Q: The target is a polyketide cyclase/dehydrase from Bacteroidia.

Target sequence: MTTYESDIKTISSNEEVVFGILSDLNNLKKIQEQNPPTDKVKDLEFDTDSCKFVVEGFGKIGFKIIEREPNKTIKFESENAPVNVNVWIQLKQIEENKTAMKLTVKADLPAMIKMMVDKKLKEGVNMVADLLAKGLNK

Starting nanobody: QVQLVESGGGLVQAGGSLRLSCVVSGSTFIKFIHGWYRQAPGKQRELVAAIRDDDTEDYVDSVKGRFTISKDNAKKTVYLQMNSLKPEDTADYFCNLTSLFRLNNQVWGQGTQVTVSS

Here is the predicted structure of the unmutated complex.
């Protein structure tokens, strides 16, 4: 089992606001549109519970929200991925209008695949966290 | 039903060379990554080298510059050229195929023993 964690990001809003925005993935479309695409995926599609994108050679892969723990955690599970991947967005309010956010990704990667993607996945998880924080901070 | 048959192992003195071969038989309509792993006595099986369908090669640091992975698609064979062998390279060497569409779908060979004497 391989785990990738983003750095902790600080958002200038209370956890209810942050959770409410992140709980509807259509809001991620607005965040993505306000920030230039980071380029590694194509054809991003969002709905309330899911996002989908095209990875060269693998076709359309997605993530679906499978658990919402109010104001604390949103859990995702992969769809059509070559291995099951889970993602957590974890929130902790640290001040009245300041929330810490961290992304965690877990997958059971064979050694050959881990060698190929390890650095890219660590960087990618942190980049997504940065984009979310930037969008959530306006 | 994909099968892998390794050959080319044996006893060699330190500084010597061996070439391992892995013949792949059966259907290959699924994209795969080919790899070599090794397992020394009392140790976990570890990746040594991998080659992708676009011929991109990957190596662990301990073998870089000494080992070369290659493949011959016409012969359905994957090779591991091992040069400048050291006693710590002593292990059972295993050929592996890993499906890019189902990463838990792996095929293993039976292994071939490499022994490097001091």
């Amino acid at each position: 089992m391989t785990t990738y964690e983003s750095d902790i990001k600080t958002i200038s809003s209370n956890e209810e606001v942050v959770f409410g925005i992140l709980s509807d993935l259509n809001n991620l479309k607005k965040i993505q549109e306000q920030n230039p695409p980071t380029d590694k995926v194509k054809d991003l599609e969002f709905d309330t519970d899911s996002c989908k994108f095209v990875v060269e050679g693998f076709g359309k892969i997605g993530f679906k929200i499978i658990e919402r723990e109010p104001n604390k955690t949103i859990k995702f599970e992969s769809e059509n991925a070559p291995v099951n991947v889970n993602v957590w967005i974890q929130l902790k309010q640290i001040e009245e209008n300041k929330t810490a956010m961290k992304l965690t990704v877990k997958a059971d990667l064979p050694a050959m695949i881990k060698m190929m993607v390890d650095k890219k996945l660590k960087e990618g998880v942190n980049m997504v966290a940065d984009l979310l924080a930037k969008g959530l901070n306006k | 039903q994909v099968q892998l048959v390794e050959s080319g192992g044996g006893l060699v003195q330190a500084g010597g060379s061996l070439r391992l071969s892995c013949v792949v038989s059966g259907s290959t309509f699924i994209k795969f990554i080919h790899g070599w792993y090794r397992q020394a006595p009392g140790k976990q099986r570890e990746l040594v080298a991998a080659i992708r369908d676009d011929d991109t090669e990957d190596y662990v640091d301990s073998v870089k510059g000494r080992f070369t992975i290659s493949k011959d698609n016409a012969k359905k064979t994957v090779y591991l050229q091992m040069n400048s062998l050291k006693p710590e390279d002593t292990a059972d060497y295993f050929c592996n195929l890993t499906s890019l569409f189902r990463l838990n779908n792996q095929v293993w060979g039976q292994g071939t023993q490499v022994t490097v004497s001091s």

A: Every structure and change in binding discussed here is a computed prediction, not a measurement.

Q: Numbering sequentially along each chain, what does F101->T in the binder's CDR3 do?

A: The starting design has no reliable pose, so F101's contacts are unknown. The variant ranks better and becomes the incumbent. T101 only grazes target P82, so any benefit may come from shedding a bulky ring.

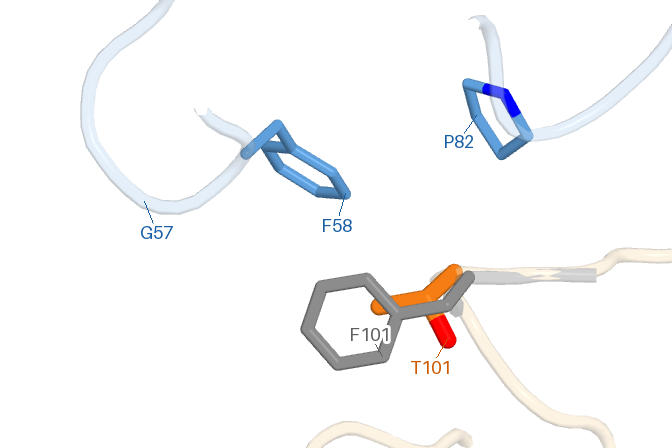
Binder edit F101->T near target G57, F58 and P82, with the old side chain gray, the new one orange and target residues blue. These views use one predicted model apiece and draw its polar contacts as dashes; the text goes by what most predictions agree on, which may be fewer bonds.

Q: What about G35->A in CDR1, where the glycine brushes target M112?

A: It ranks worse and is dropped. No dependable pose remains. Glycine may leave room for M112 that even a methyl group crowds.

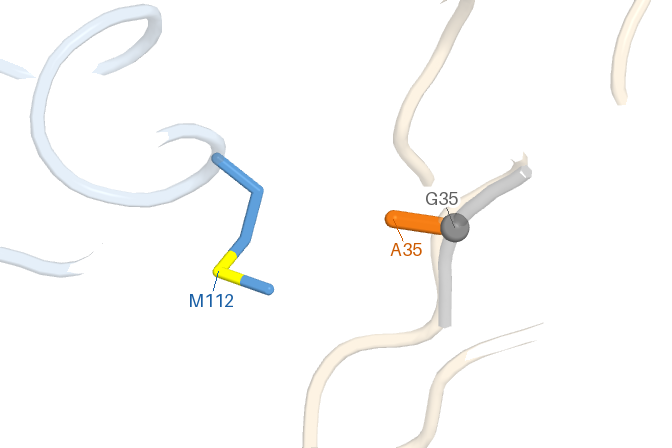
G35->A beside target M112.

Q: L103, in CDR3, lies against target P82, V83, P110 and I113, with a backbone-to-backbone hydrogen bond to P82. How does L103->F fare?

A: This variant ranks better and takes over as incumbent. F103 keeps those contacts and adds target F58 and L109, while binder T98 settles against target I113. The larger ring probably fills this hydrophobic pocket more completely.

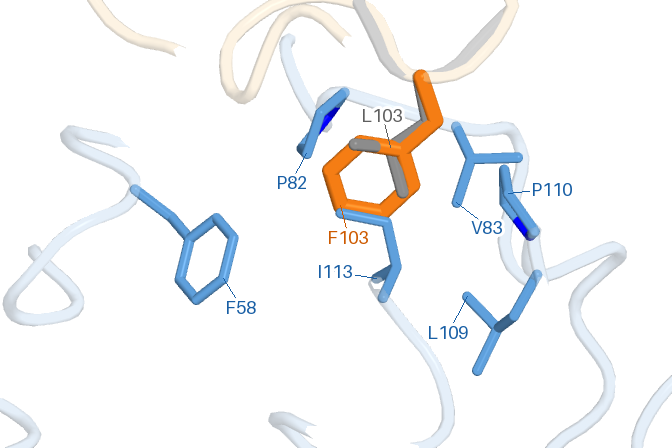
L103->F among target F58, P82, V83, L109, P110 and I113.

Q: Its neighbor R102 skims target P82. What happens with R102->N?

A: The ranking hardly moves, so arginine stays. Asparagine skims P82 too, suggesting that the charge matters little.

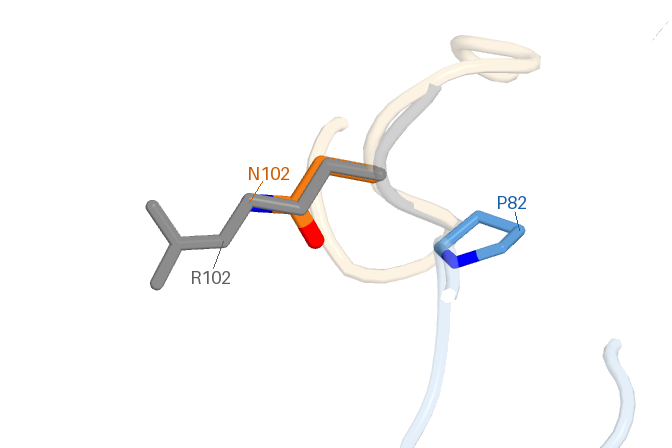
R102->N near target P82.

Q: And D58->N in CDR2, where the aspartate rests on target M115?

A: It ranks about the same and is not kept. N58 still rests on M115, as suits a side chain of similar shape, though binder T98 loses its packing on target I113.

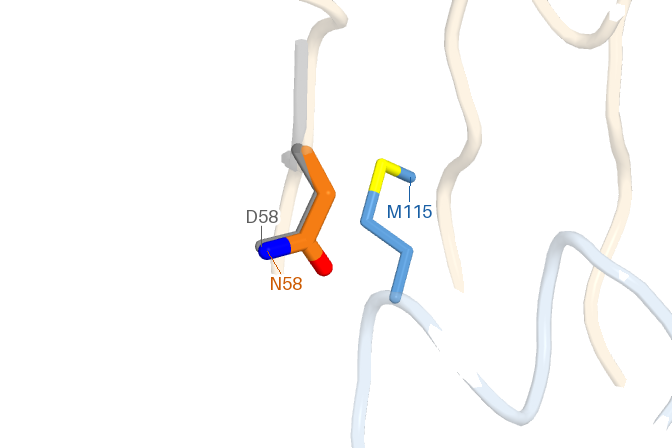
D58->N beside target M115.

Q: Binder R52 contacts target M116 and sits near the like-charged K120, while binder L100 lightly touches target F58, P82, I113 and M116. What of R52->L with L100->V?

A: The pair ranks worse and is discarded. L52 keeps M116 without the repulsion, and V100 grazes target G57, F58 and P82 but misses the helical I113 and M116. Binder I33 gains target I113, while binder N96 and T98 lose their packing on M112 and I113, respectively. Either edit could be responsible.

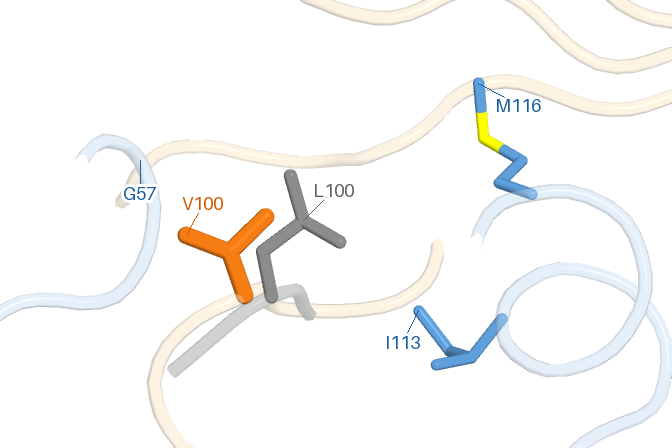
L100->V near target G57, I113 and M116.

Q: What does L100->V do alone, starting from the same light contacts?

A: Again the variant ranks worse, so leucine remains. Valine misses target I113 and M116, and binder Y37 and N96 come off target M112, although binder I33 gains M116. Leucine's reach may help seat the binder on the helix.

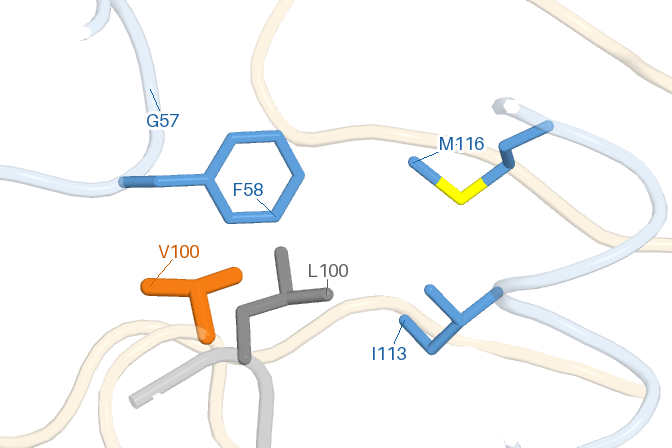
L100->V with target G57, F58, I113 and M116.

Q: Suppose L100->V comes with D58->N, at the position resting on target M115?

A: That ranks worse than the incumbent, which stands. N58 keeps M115, but V100 brushes only target F58 and P82. Binder I33 gains target M116, and binder N96 loses M112. Given the single edits, valine is the likely cause.

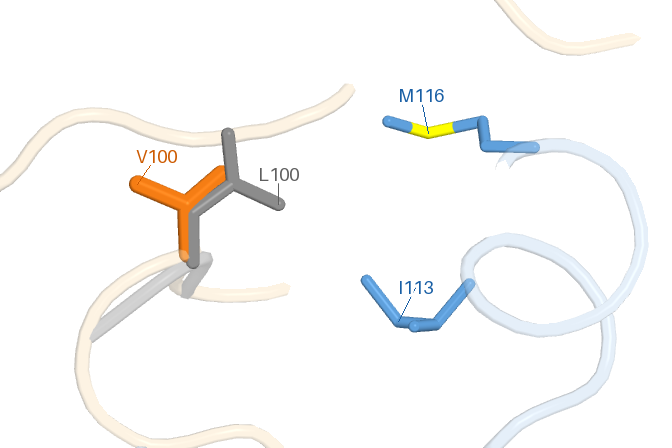
L100->V near target I113 and M116.

Q: Binder G35 just reaches target M112, and Q106 in CDR3 just reaches target P110. How do G35->Y and Q106->I do together?

A: They rank far worse and are left behind. The model finds no convincing pose. Crowding by tyrosine would fit the alanine result, but the isoleucine's share is unknown.

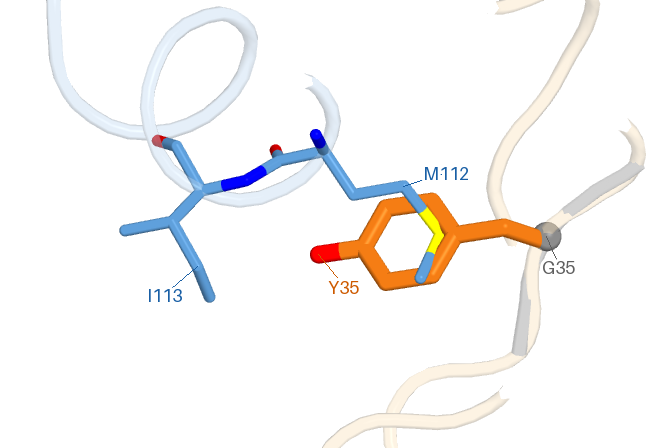
G35->Y by target M112 and I113, with the variant laid onto the earlier design's pose.

Q: Binder I33 sits against target M112, and binder T98 against target I113. What follows from I33->M with T98->Y?

A: The result ranks far worse, and neither edit is kept. With no trustworthy pose, contacts cannot explain it. Tyrosine may be too large beside the helix, or flexible methionine may support M112 less well.

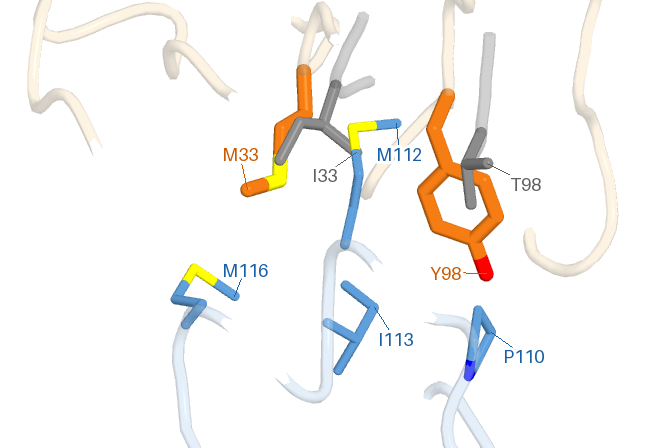
T98->Y and I33->M near target P110, M112, I113 and M116.

Q: How about L100->P with R102->K? Both old residues graze target P82, and the leucine also grazes F58, I113 and M116.

A: This combination ranks worse and is set aside. K102 still skims P82, while P100 retains only F58 and P82. Binder I33 gains target M116, but binder Y37 and N96 lose M112. The resemblance to valine points toward lost reach at position 100, though proline may also distort the loop.

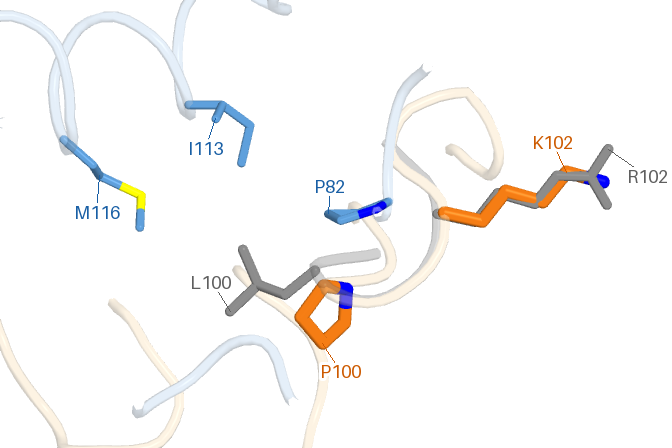
L100->P and R102->K near target P82, I113 and M116.

Q: N104, in CDR3, has no lasting contact with the target. Does N104->R matter?

A: The ranking is essentially unchanged, and the incumbent stays. Arginine finds no lasting partner either, and probably faces solvent.

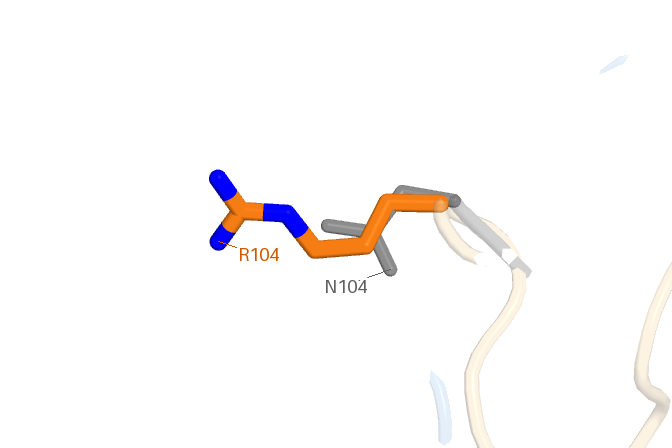
N104->R, with no target residue close enough to draw.

Q: In CDR2, R52 lies on target M116 near K120, and E57 makes no consistent contact. What about R52->L with E57->S?

A: Together they rank better, giving a new incumbent. L52 stays on M116 and S57 brushes it. Binder I33 and D58 now pack there too, while binder T98 loses target I113. Leucine plausibly suits the methionine and removes the repulsion from K120, but neither edit is tested alone.

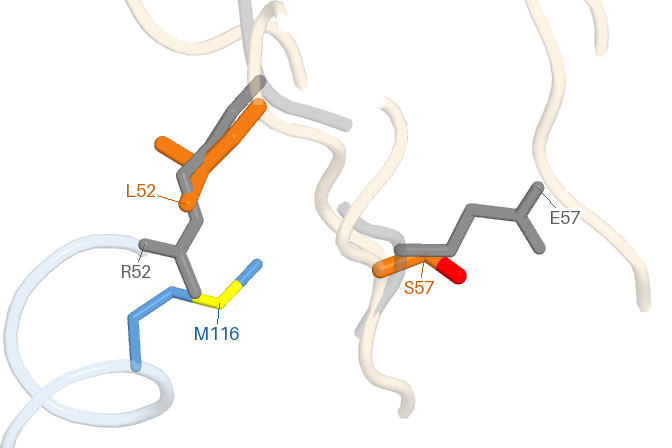
R52->L and E57->S around target M116.

Q: Binder T98 now grazes target M112, while F103 hydrogen-bonds to target P82 and packs against it, V83, L109, P110 and I113. What do T98->I and F103->Y do?

A: The variant ranks far worse and is dropped. I98 meets target P110, M112 and I113, but Y103 loses the hydrogen bond and lies only on V83 and N84. The pose shifts: binder I33 meets target I113, binder L52 meets target F58, and binder D54 nears the like-charged target E56. The pocket may disfavor a hydroxyl, or isoleucine may push the loop aside.

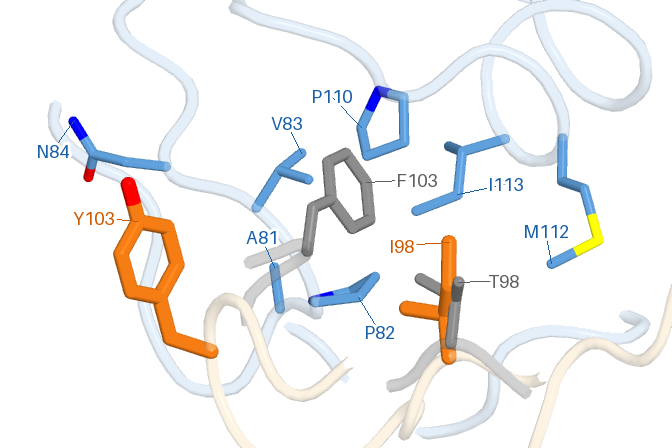
F103->Y and T98->I with target A81, P82, V83, N84, P110, M112 and I113, the old binder laid onto the new pose.

Q: Binder S57 lightly touches target M116. And S57->R?

A: It ranks level with the incumbent, so serine stays. Arginine touches M116 just as lightly, suggesting a tolerant position at the rim.

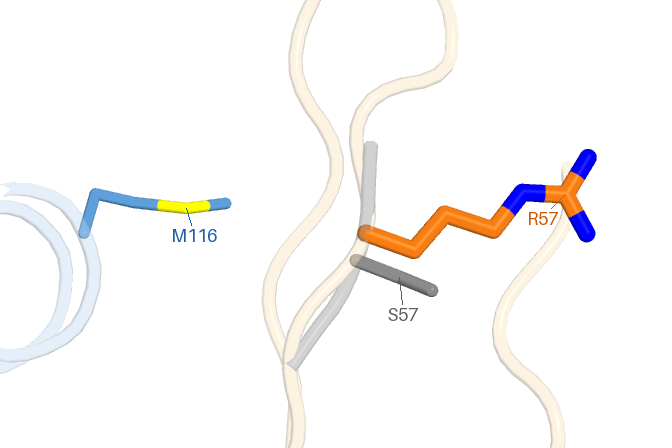
S57->R near target M116.

Q: Binder D58 now rests on both target M115 and M116. How does D58->N fare here?

A: There is no real change in rank, and aspartate remains. N58 keeps both contacts and hydrogen-bonds to the M115 backbone, while binder I33 gains target I113. The new bond may merely replace one with water.

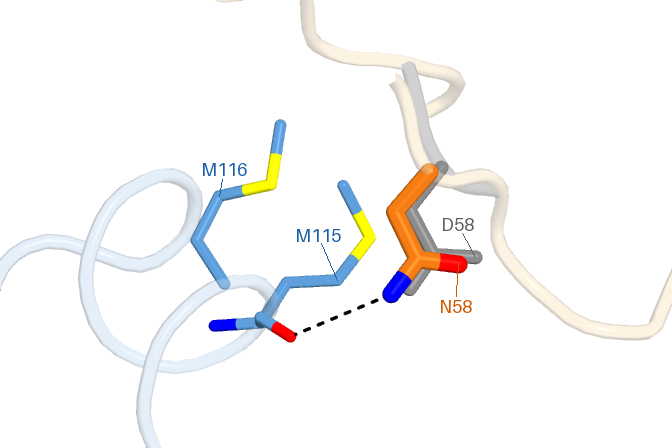
D58->N beside target M115 and M116.

Q: Which design comes out best overall?

A: The one carrying F101->T, L103->F, R52->L and E57->S. It ranks far better than the start, with moderate confidence in its predicted interface.

Final sequence: QVQLVESGGGLVQAGGSLRLSCVVSGSTFIKFIHGWYRQAPGKQRELVAAILDDDTSDYVDSVKGRFTISKDNAKKTVYLQMNSLKPEDTADYFCNLTSLTRFNNQVWGQGTQVTVSS

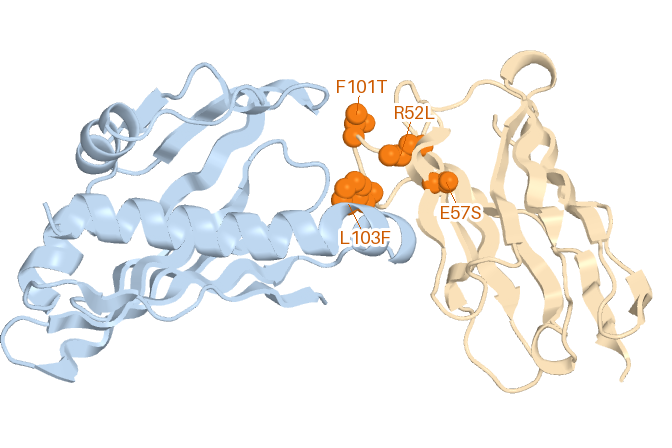
The final complex, with the target pale blue, the binder pale orange and side chains that differ from the start as orange spheres.

Q: What does this target want from a binder?

A: The predictions favor hydrophobic cover for its helix. Binder I33, Y37, L47, A50 and N96 surround target M112, with framework residues Y37 and L47 also meeting A111. Binder L47 and D58 cover target M115, and binder I33, L52 and D58 cover M116.

They also favor phenylalanine at binder 103, filling the pocket of target P82, V83, L109, P110 and I113 while its backbone bonds to P82. Leucine suits binder 100, against target F58, and binder K31 rests on target G57. Glycine is preferred at binder 35, and threonine over phenylalanine at 101. Binder positions 57, 58, 102 and 104 tolerate the polar swaps tried alone.

The predictions argue against adding bulk at binder 35 or shortening 100. Larger residues at 98, tyrosine at 103 and positive charge near target K120 are also suspect, though that evidence comes only from paired edits.